# Mutating a nanobody against a Methylorubrum recombinase domain

The target was a resolvase/invertase-type recombinase catalytic domain-containing protein from Methylorubrum.

Target sequence: MLYESALRRRSAELMRQWSALGVSVTRVSHEHHWALKSRMRGGRSLQPWRPLIDIKAEIRAFAGGCDLVTVMGWSTSADPTLLLPMHQLLRYLSQIEVIYRDGFIVFNEPASKALHIDYDEADGTQCKVIALSASGA

Starting nanobody, numbered sequentially along the chain like the target: QVQLVESGGGLVQAGDSLRLSCAASGRTLGIYALGWFRQAPGKERERVASIFRRSDITDYADSVKGRFTISRDNAKRTLYLQMNTLKPEDTAVYYCAAKDFLDDYYWGQGTQVTVSS

Backbone model:
């Protein structure tokens, strides 16, 4: 369990890094953030963890056809959750990987499923797909 | 499904140093934070120190600031606690903990640290 001050420092740093990119992002509300997290907890695995070689290709396959995606950092108690254009996520992926050094989560536009990306040093980059539970879980 | 095993506990004198280790095995994916907790006889389990898995941000309980240092080696899947200037009030079972992206906690079995005056 991390202290609130450490969580605030991490959140502030992530927002500074996003601002430095010049990408148009919308920070989702606290309530929406926790709703997404709750729906992940109640969700089911569509794809178990597996190795991931081409992150851009995986994101395209996951959310192709979406104009917008939602991105959440692994530190879901601390990291801000951001809505942004799909093409901007892909364009700035290498910088986003520096921002979210643990990995990150991509929700498709209707927020029906989530792609989890983990940058594990021992096993290499991994991914998992979860179907989110219905709202209000 | 992550499994955590602490080691390095023991009996030491006040003023001594001790280094605890925590080895992680099994499935560690989705873990974003690691920490050390302790529980003394008759007391509630308390947070000692925490660290993000891939960030330099750490946090410490006031009672151990300046004396204890948390660190990690992600490639070896190992968490450390360097405890300097130990005091009798540091006597406790020390637990390694991991926190996943859903905020679920995973605990080791603990290692005893006893500091005699």

Every structure and outcome here was predicted by computation, and none was measured in a laboratory.

## Step 1: F52P+D59E

It seemed that F52P+D59E, placed in the parent sequence (the best design so far), was strongly unfavorable to predicted binding. In the binder's CDR2, F52 had rested against target L2, R10 and S75, while D59 hydrogen-bonded to the backbone of target Y3. The variant could not be placed reliably. Proline removes the aromatic ring and glutamate extends the carboxylate's reach, so either might have spoiled the fit.

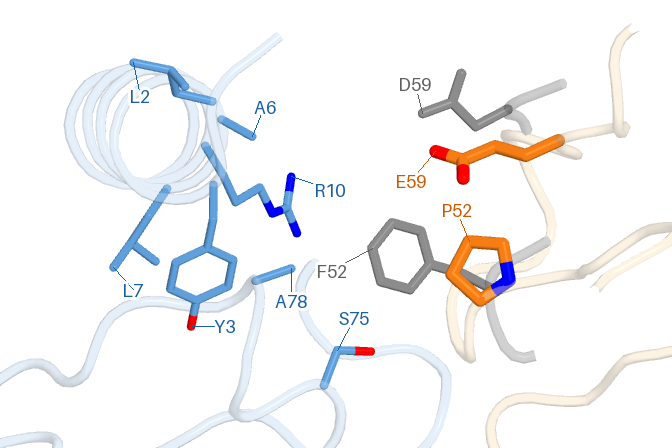
F52P+D59E near target L2, Y3, A6 and R10, with old side chains gray, new ones orange and target residues blue. The close-ups each come from a single predicted structure, whose polar contacts are dashed; only those that persist from model to model count as bonds in the text.

## Step 2: L102I+D104I

Were the binder to take on L102I+D104I, the expected result would be a loss of binding. In CDR3, isoleucine preserved L102's contacts with the target's helical M40 and R41. I104, however, found no lasting partner to replace D104's salt bridge to R41, the likelier source of the loss.

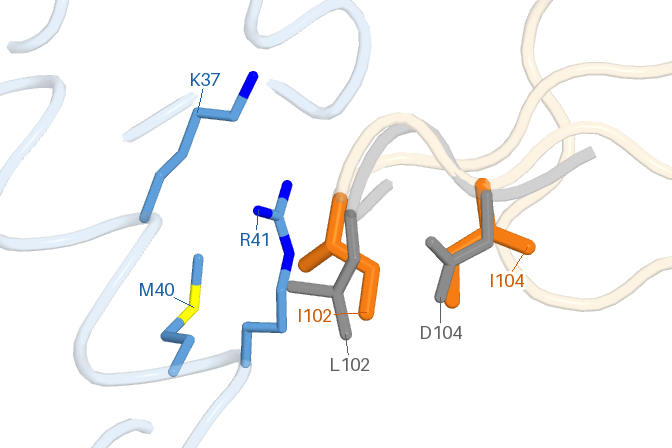
L102I+D104I beside target K37, M40 and R41.

## Step 3: L102P+D104H

The computed outcome of L102P+D104H was a large loss of binding. No dependable complex emerged. Proline constrains a backbone that had hydrogen-bonded to target R41, and histidine lacks the negative charge that had paired with that arginine.

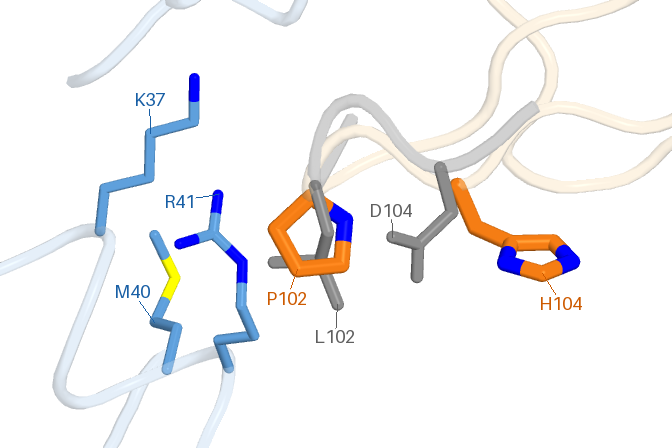
L102P+D104H with target K37, M40 and R41.

## Step 4: D59W+F101M

D59W+F101M was predicted to be neutral for binding, and the parent stayed. Binder W59 exchanged a hydrogen bond to the target's Y3 backbone for one to M1, and added contact with L2. In CDR3, M101 retained phenylalanine's contacts with target W74, I105 and H116 and also reached M40. A flexible hydrophobic chain apparently could stand in for the ring, although opposing effects might have canceled.

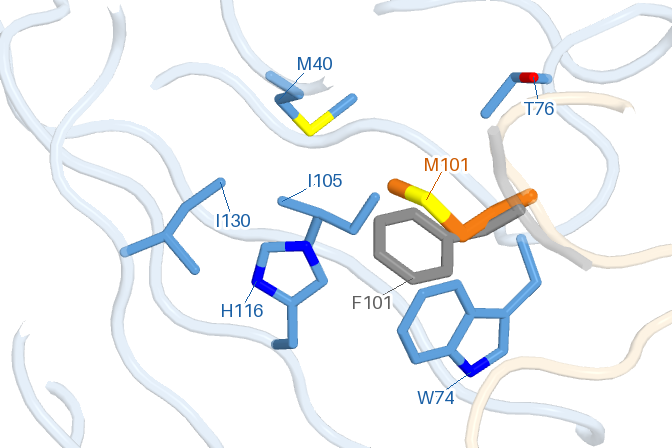
F101M among target M40, W74, I105 and H116.

## Step 5: F101T+D104W

Benchmarked against the parent sequence, F101T+D104W ranked far lower for predicted binding. Its position on the target was uncertain. Threonine was probably too short and polar for the patch around target W74, while tryptophan could not reproduce the salt bridge to R41.

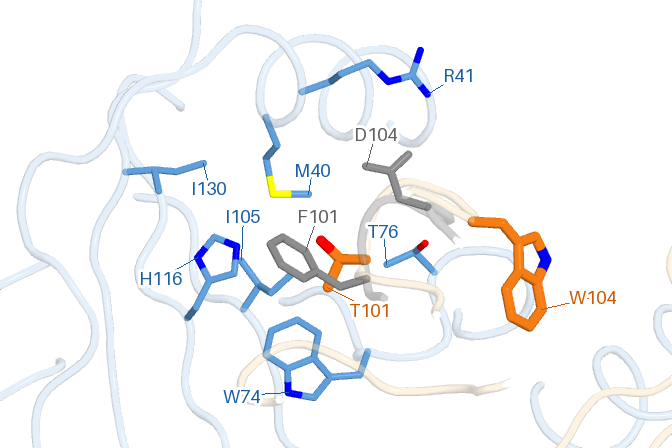
F101T+D104W near target R41, W74, I105 and H116.

## Step 6: T28D+F52L

In summary, T28D+F52L was a major predicted setback. T28, in CDR1, had only grazed target D120, but aspartate there might bring like charges together. Leucine also offered less surface than binder F52. Without a trustworthy structure, neither explanation could be checked.

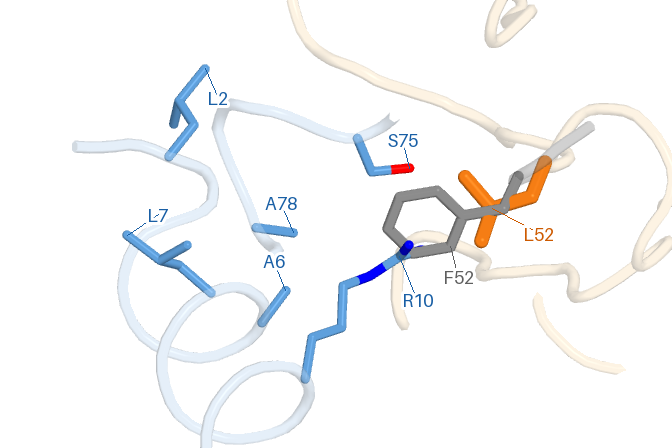
F52L beside target L2, R10 and S75.

## Step 7: L29T+S50H

L29T+S50H appeared unfavorable to modelled binding. Binder L29 had lain against target W49, D118, D120 and Q126, while S50 brushed L2. The variant's placement was unresolved; threonine may have supplied too little nonpolar surface, or histidine too much bulk.

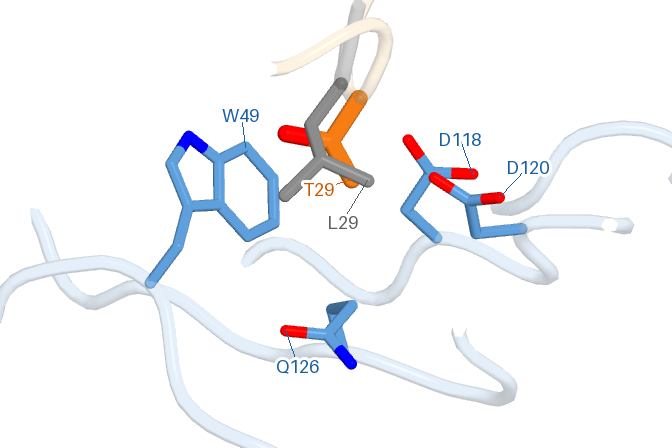
L29T with target W49, D118, D120 and Q126.

## Step 8: G30E+D103N

Were the binder to adopt G30E+D103N, binding would be expected to fall sharply. Binder G30 had made a backbone hydrogen bond to target D118, and D103 a salt bridge to K37. Glutamate added bulk and charge at the first site, and asparagine removed charge at the second. No credible arrangement was found to distinguish their effects.

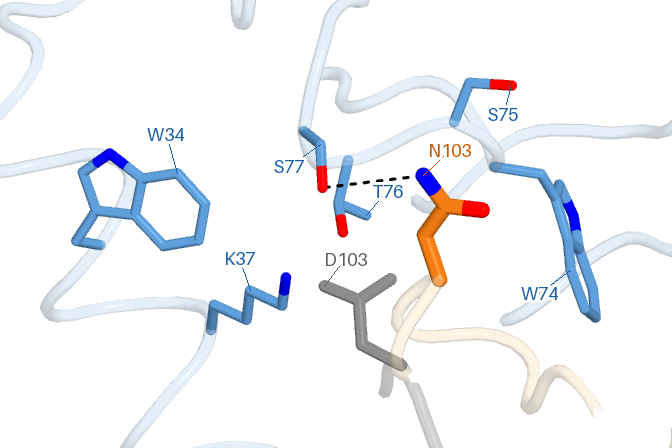
D103N near target K37 and S77.

## Step 9: L29P+L102W

The predicted outcome of L29P+L102W was a gain in binding, and this variant became the parent sequence. Binder P29 kept contact with target W49 and D118 but left D120 and Q126. Binder R27 now met Q126 and formed a salt bridge with D118. In CDR3, W102 extended leucine's coverage of target M40 and R41 to K37, and the F101 backbone gained a hydrogen bond to K37, though D103 lost one to S77.

Proline may have steadied CDR1, and a broad indole suits the long aliphatic stems of lysine and arginine. Neither mutation was tested alone.

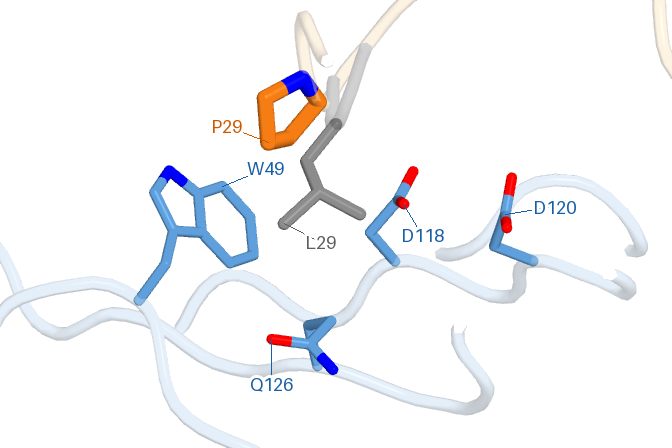
L29P beside target W49, D118, D120 and Q126.

## Step 10: F52D+R54Y

F52D+R54Y was strongly unfavorable for computed binding. Binder D52 hydrogen-bonded to target S75 but abandoned phenylalanine's contacts with A6 and R10. Y54, also in CDR2, lost arginine's salt bridge to target E121 and moved toward I99 and Y100. The binder shifted on the target, and its new polar contacts apparently did not compensate.

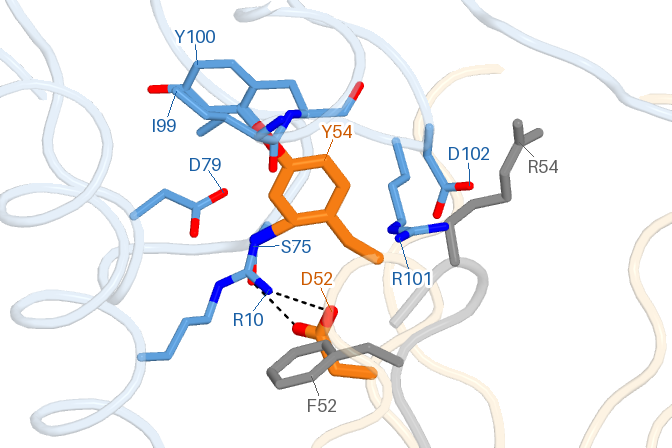
F52D+R54Y among target R10, S75, I99, Y100 and D102.

## Step 11: F52H+R53K

Compared with the parent sequence, F52H+R53K ranked lower for predicted binding. Binder H52 merely skimmed target S75 and D102. K53 kept arginine's salt bridge to target D120 but lost the one to D118 and a hydrogen bond to the Y119 backbone. Lysine preserves charge, but its single amino group spans several acceptors less readily than a guanidinium.

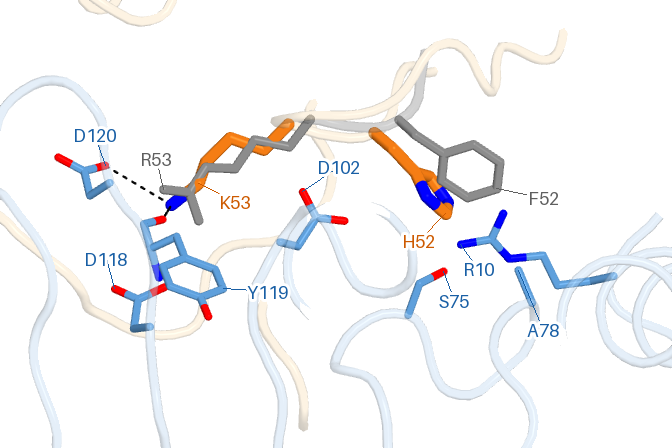
F52H+R53K near target S75, D102, D118 and D120.

## Step 12: R27G+F52L

Overall, R27G+F52L was a severe setback in the prediction. In CDR1, glycine surrendered R27's salt bridges to the target's strand residues D118 and D123. Binder L52 contacted target L2 instead of A6 and R10. The binder moved, and its I57 and T58 also lost contacts with that helix, suggesting that two anchors had loosened together.

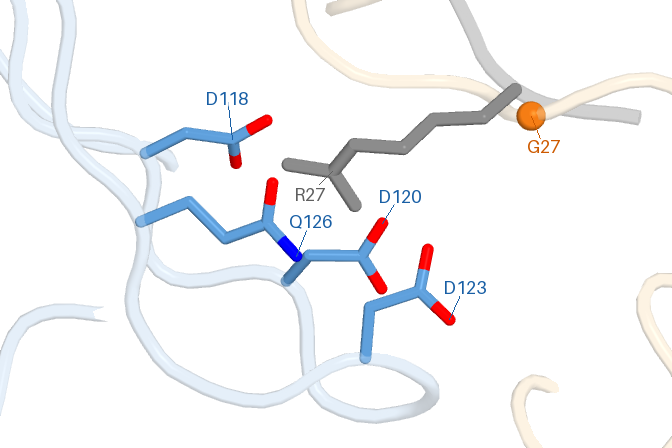
R27G with target D118, D120, D123 and Q126.

## Step 13: Y32L+F52Y

Y32L+F52Y seemed highly unfavorable to predicted binding. In CDR1, L32 retained tyrosine's contact with target S75 but lost W74. Binder Y52 lay against target Y3 rather than A6 and R10, and the repositioned binder lost R27's salt bridges to D118 and D123. Keeping a ring at 52 was insufficient here, perhaps because the hydroxyl fitted poorly or because Y32 was also needed.

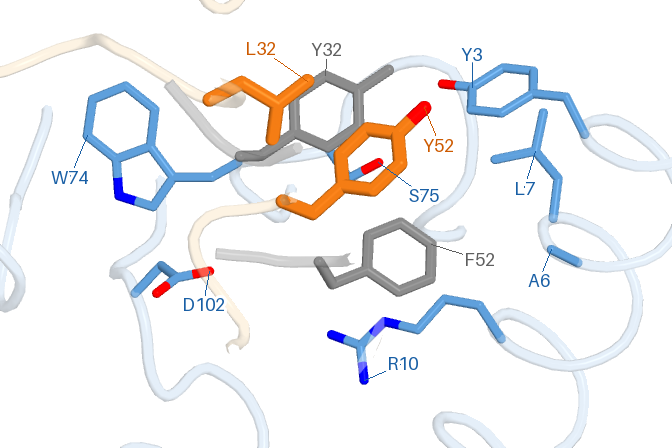
Y32L+F52Y beside target Y3, A6, R10, W74 and S75.

## Step 14: R27Q+F101L

If the binder took on R27Q+F101L, a large loss of binding would be expected. Uncharged Q27 made no persistent contact with the target's acidic patch. Binder L101 still met target W74 but lost H116 and the backbone hydrogen bond to K37. Leucine may lack the reach of phenylalanine or methionine, though the missing charge could also explain the result.

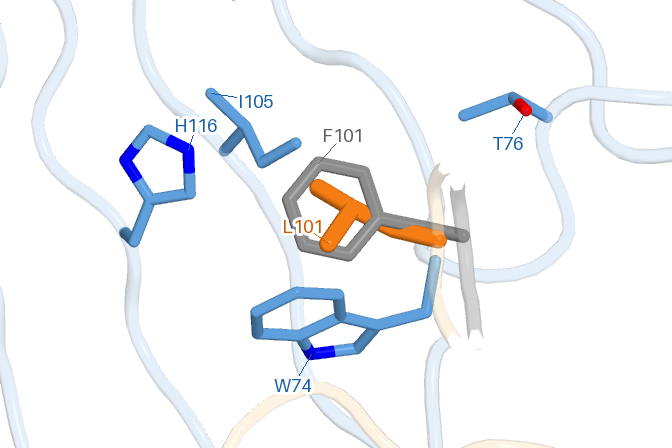
F101L near target W74, T76, I105 and H116.

## Step 15: F52Q+T58D

The modelled outcome of F52Q+T58D was a loss of binding. Binder Q52 made only glancing contacts where phenylalanine had rested on target A6 and R10. D58, in CDR2, lost threonine's backbone hydrogen bond to target R9 and formed no stable salt bridge in exchange. A nearby opposite charge did not guarantee a useful pairing.

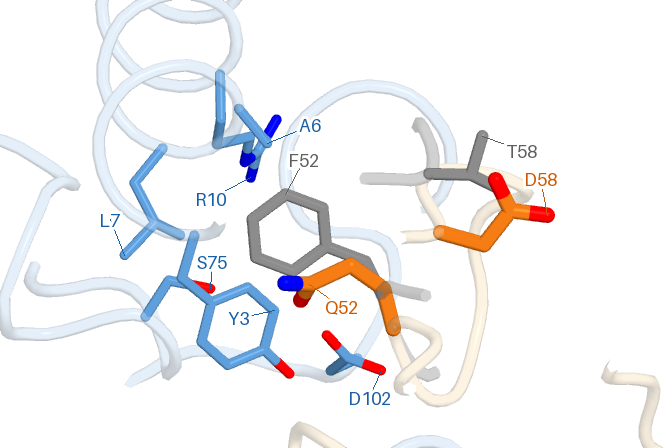
F52Q+T58D with target Y3, A6, L7 and R10.

## Step 16: G30E+R54N

G30E+R54N was favorable for predicted binding and became the parent sequence. In place of glycine's backbone bond to target D118, E30 lay against W49 and W74, hydrogen-bonded to H116 and formed a salt bridge with K128. Binder N54 kept the backbone bond to target R101 and contact with D102, but relinquished Y119 and E121. Binder R27 now paired with target D120 and no longer with D123.

Glutamate's new contacts offered a plausible explanation, although asparagine might also have relieved repulsion near target R101. G30E had fared poorly in step 8, with another partner and parent, so its effect could not be read from either pair alone.

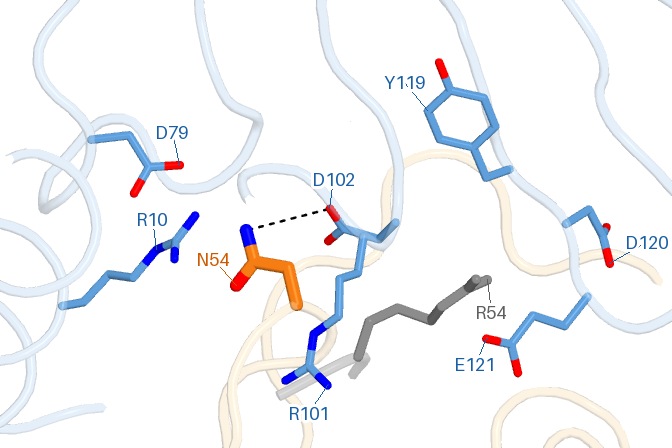
R54N beside target R101, D102, Y119 and E121.

## Step 17: F101Y+D103N

Set against the parent sequence, F101Y+D103N ranked lower for computed binding. Binder Y101 gained a hydrogen bond to target H116 but lost contact with M40, M72 and I105. Binder E30 lost its own bond to H116, suggesting competition for that partner. N103 gave up the salt bridge to target K37, a possible common cause with step 8.

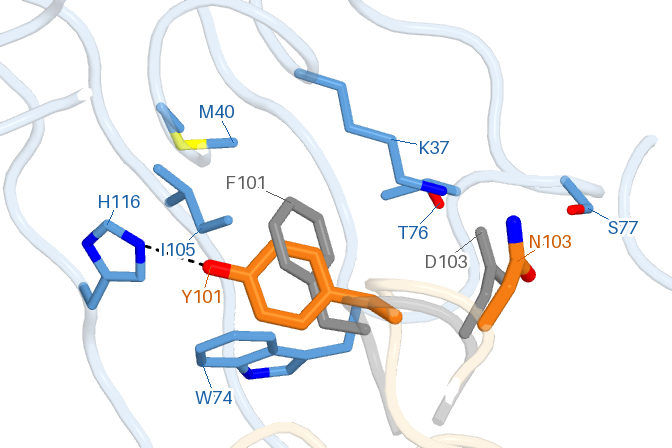
F101Y+D103N among target K37, M40, W74, I105 and H116.

## Step 18: R27H+N54I

Taken together, R27H+N54I was a large predicted setback. Binder H27 touched target W49 instead of Q126 and lost the salt bridge to D120. I54 stayed against target D102 but lost the backbone bond to R101. Mostly neutral histidine and nonpolar isoleucine were probably poor matches for these charged surroundings.

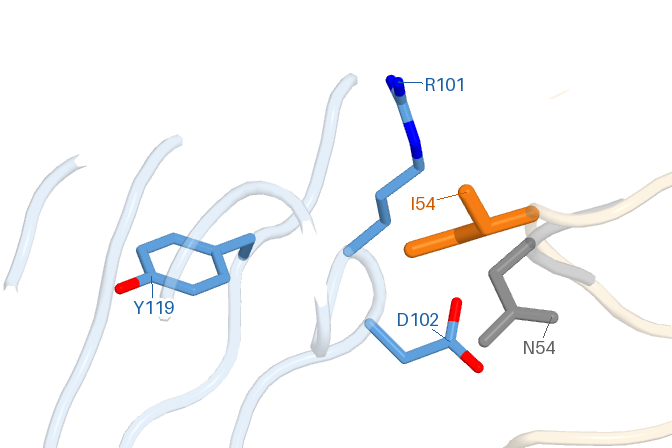
N54I near target R101, D102 and Y119, with the old binder overlaid on the new pose.

## The resulting binder

The best design came from step 16 and carried L29P+G30E+R54N+L102W. It was predicted to bind far better than the starting nanobody, with a confidently modelled interface.

Final sequence: QVQLVESGGGLVQAGDSLRLSCAASGRTPEIYALGWFRQAPGKERERVASIFRNSDITDYADSVKGRFTISRDNAKRTLYLQMNTLKPEDTAVYYCAAKDFWDDYYWGQGTQVTVSS

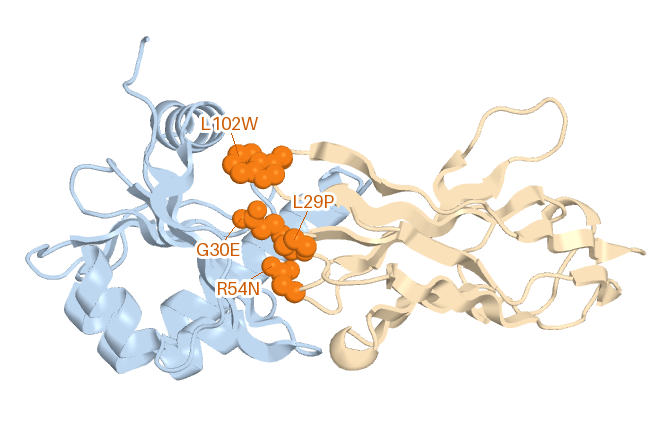
The whole final complex, with the target pale blue, the binder pale orange and side chains differing from the start as orange spheres.

## What the predictions favored

Because mutations came in pairs, each preference was an inference.

Two hydrophobic anchors stood out. Binder F52 sat among target L2, A6, L7, R10, S75 and A78, and every variant replacing it fared worse. Binder F101 met target M40, M72, W74 and I105; methionine seemed tolerable there, whereas variants with threonine, leucine or tyrosine lost ground.

The target's acidic D118, D120 and D123 favored binder arginines at 27 and 53, supported by framework R77. Its basic K37 and K128 favored binder D103 and E30. Beside target R41, the predictions favored a broad tryptophan at binder 102 and retaining D104, although that residue's salt bridge was not evident in the final model. Binder P29 and Y32 suited target W49 and W74, while a small polar residue at binder 54 sufficed beside target R101 and D102.

The predictions argued against shrinking the anchors or making them polar, neutralizing binder 27 or 103, and placing proline at binder 52 or 102.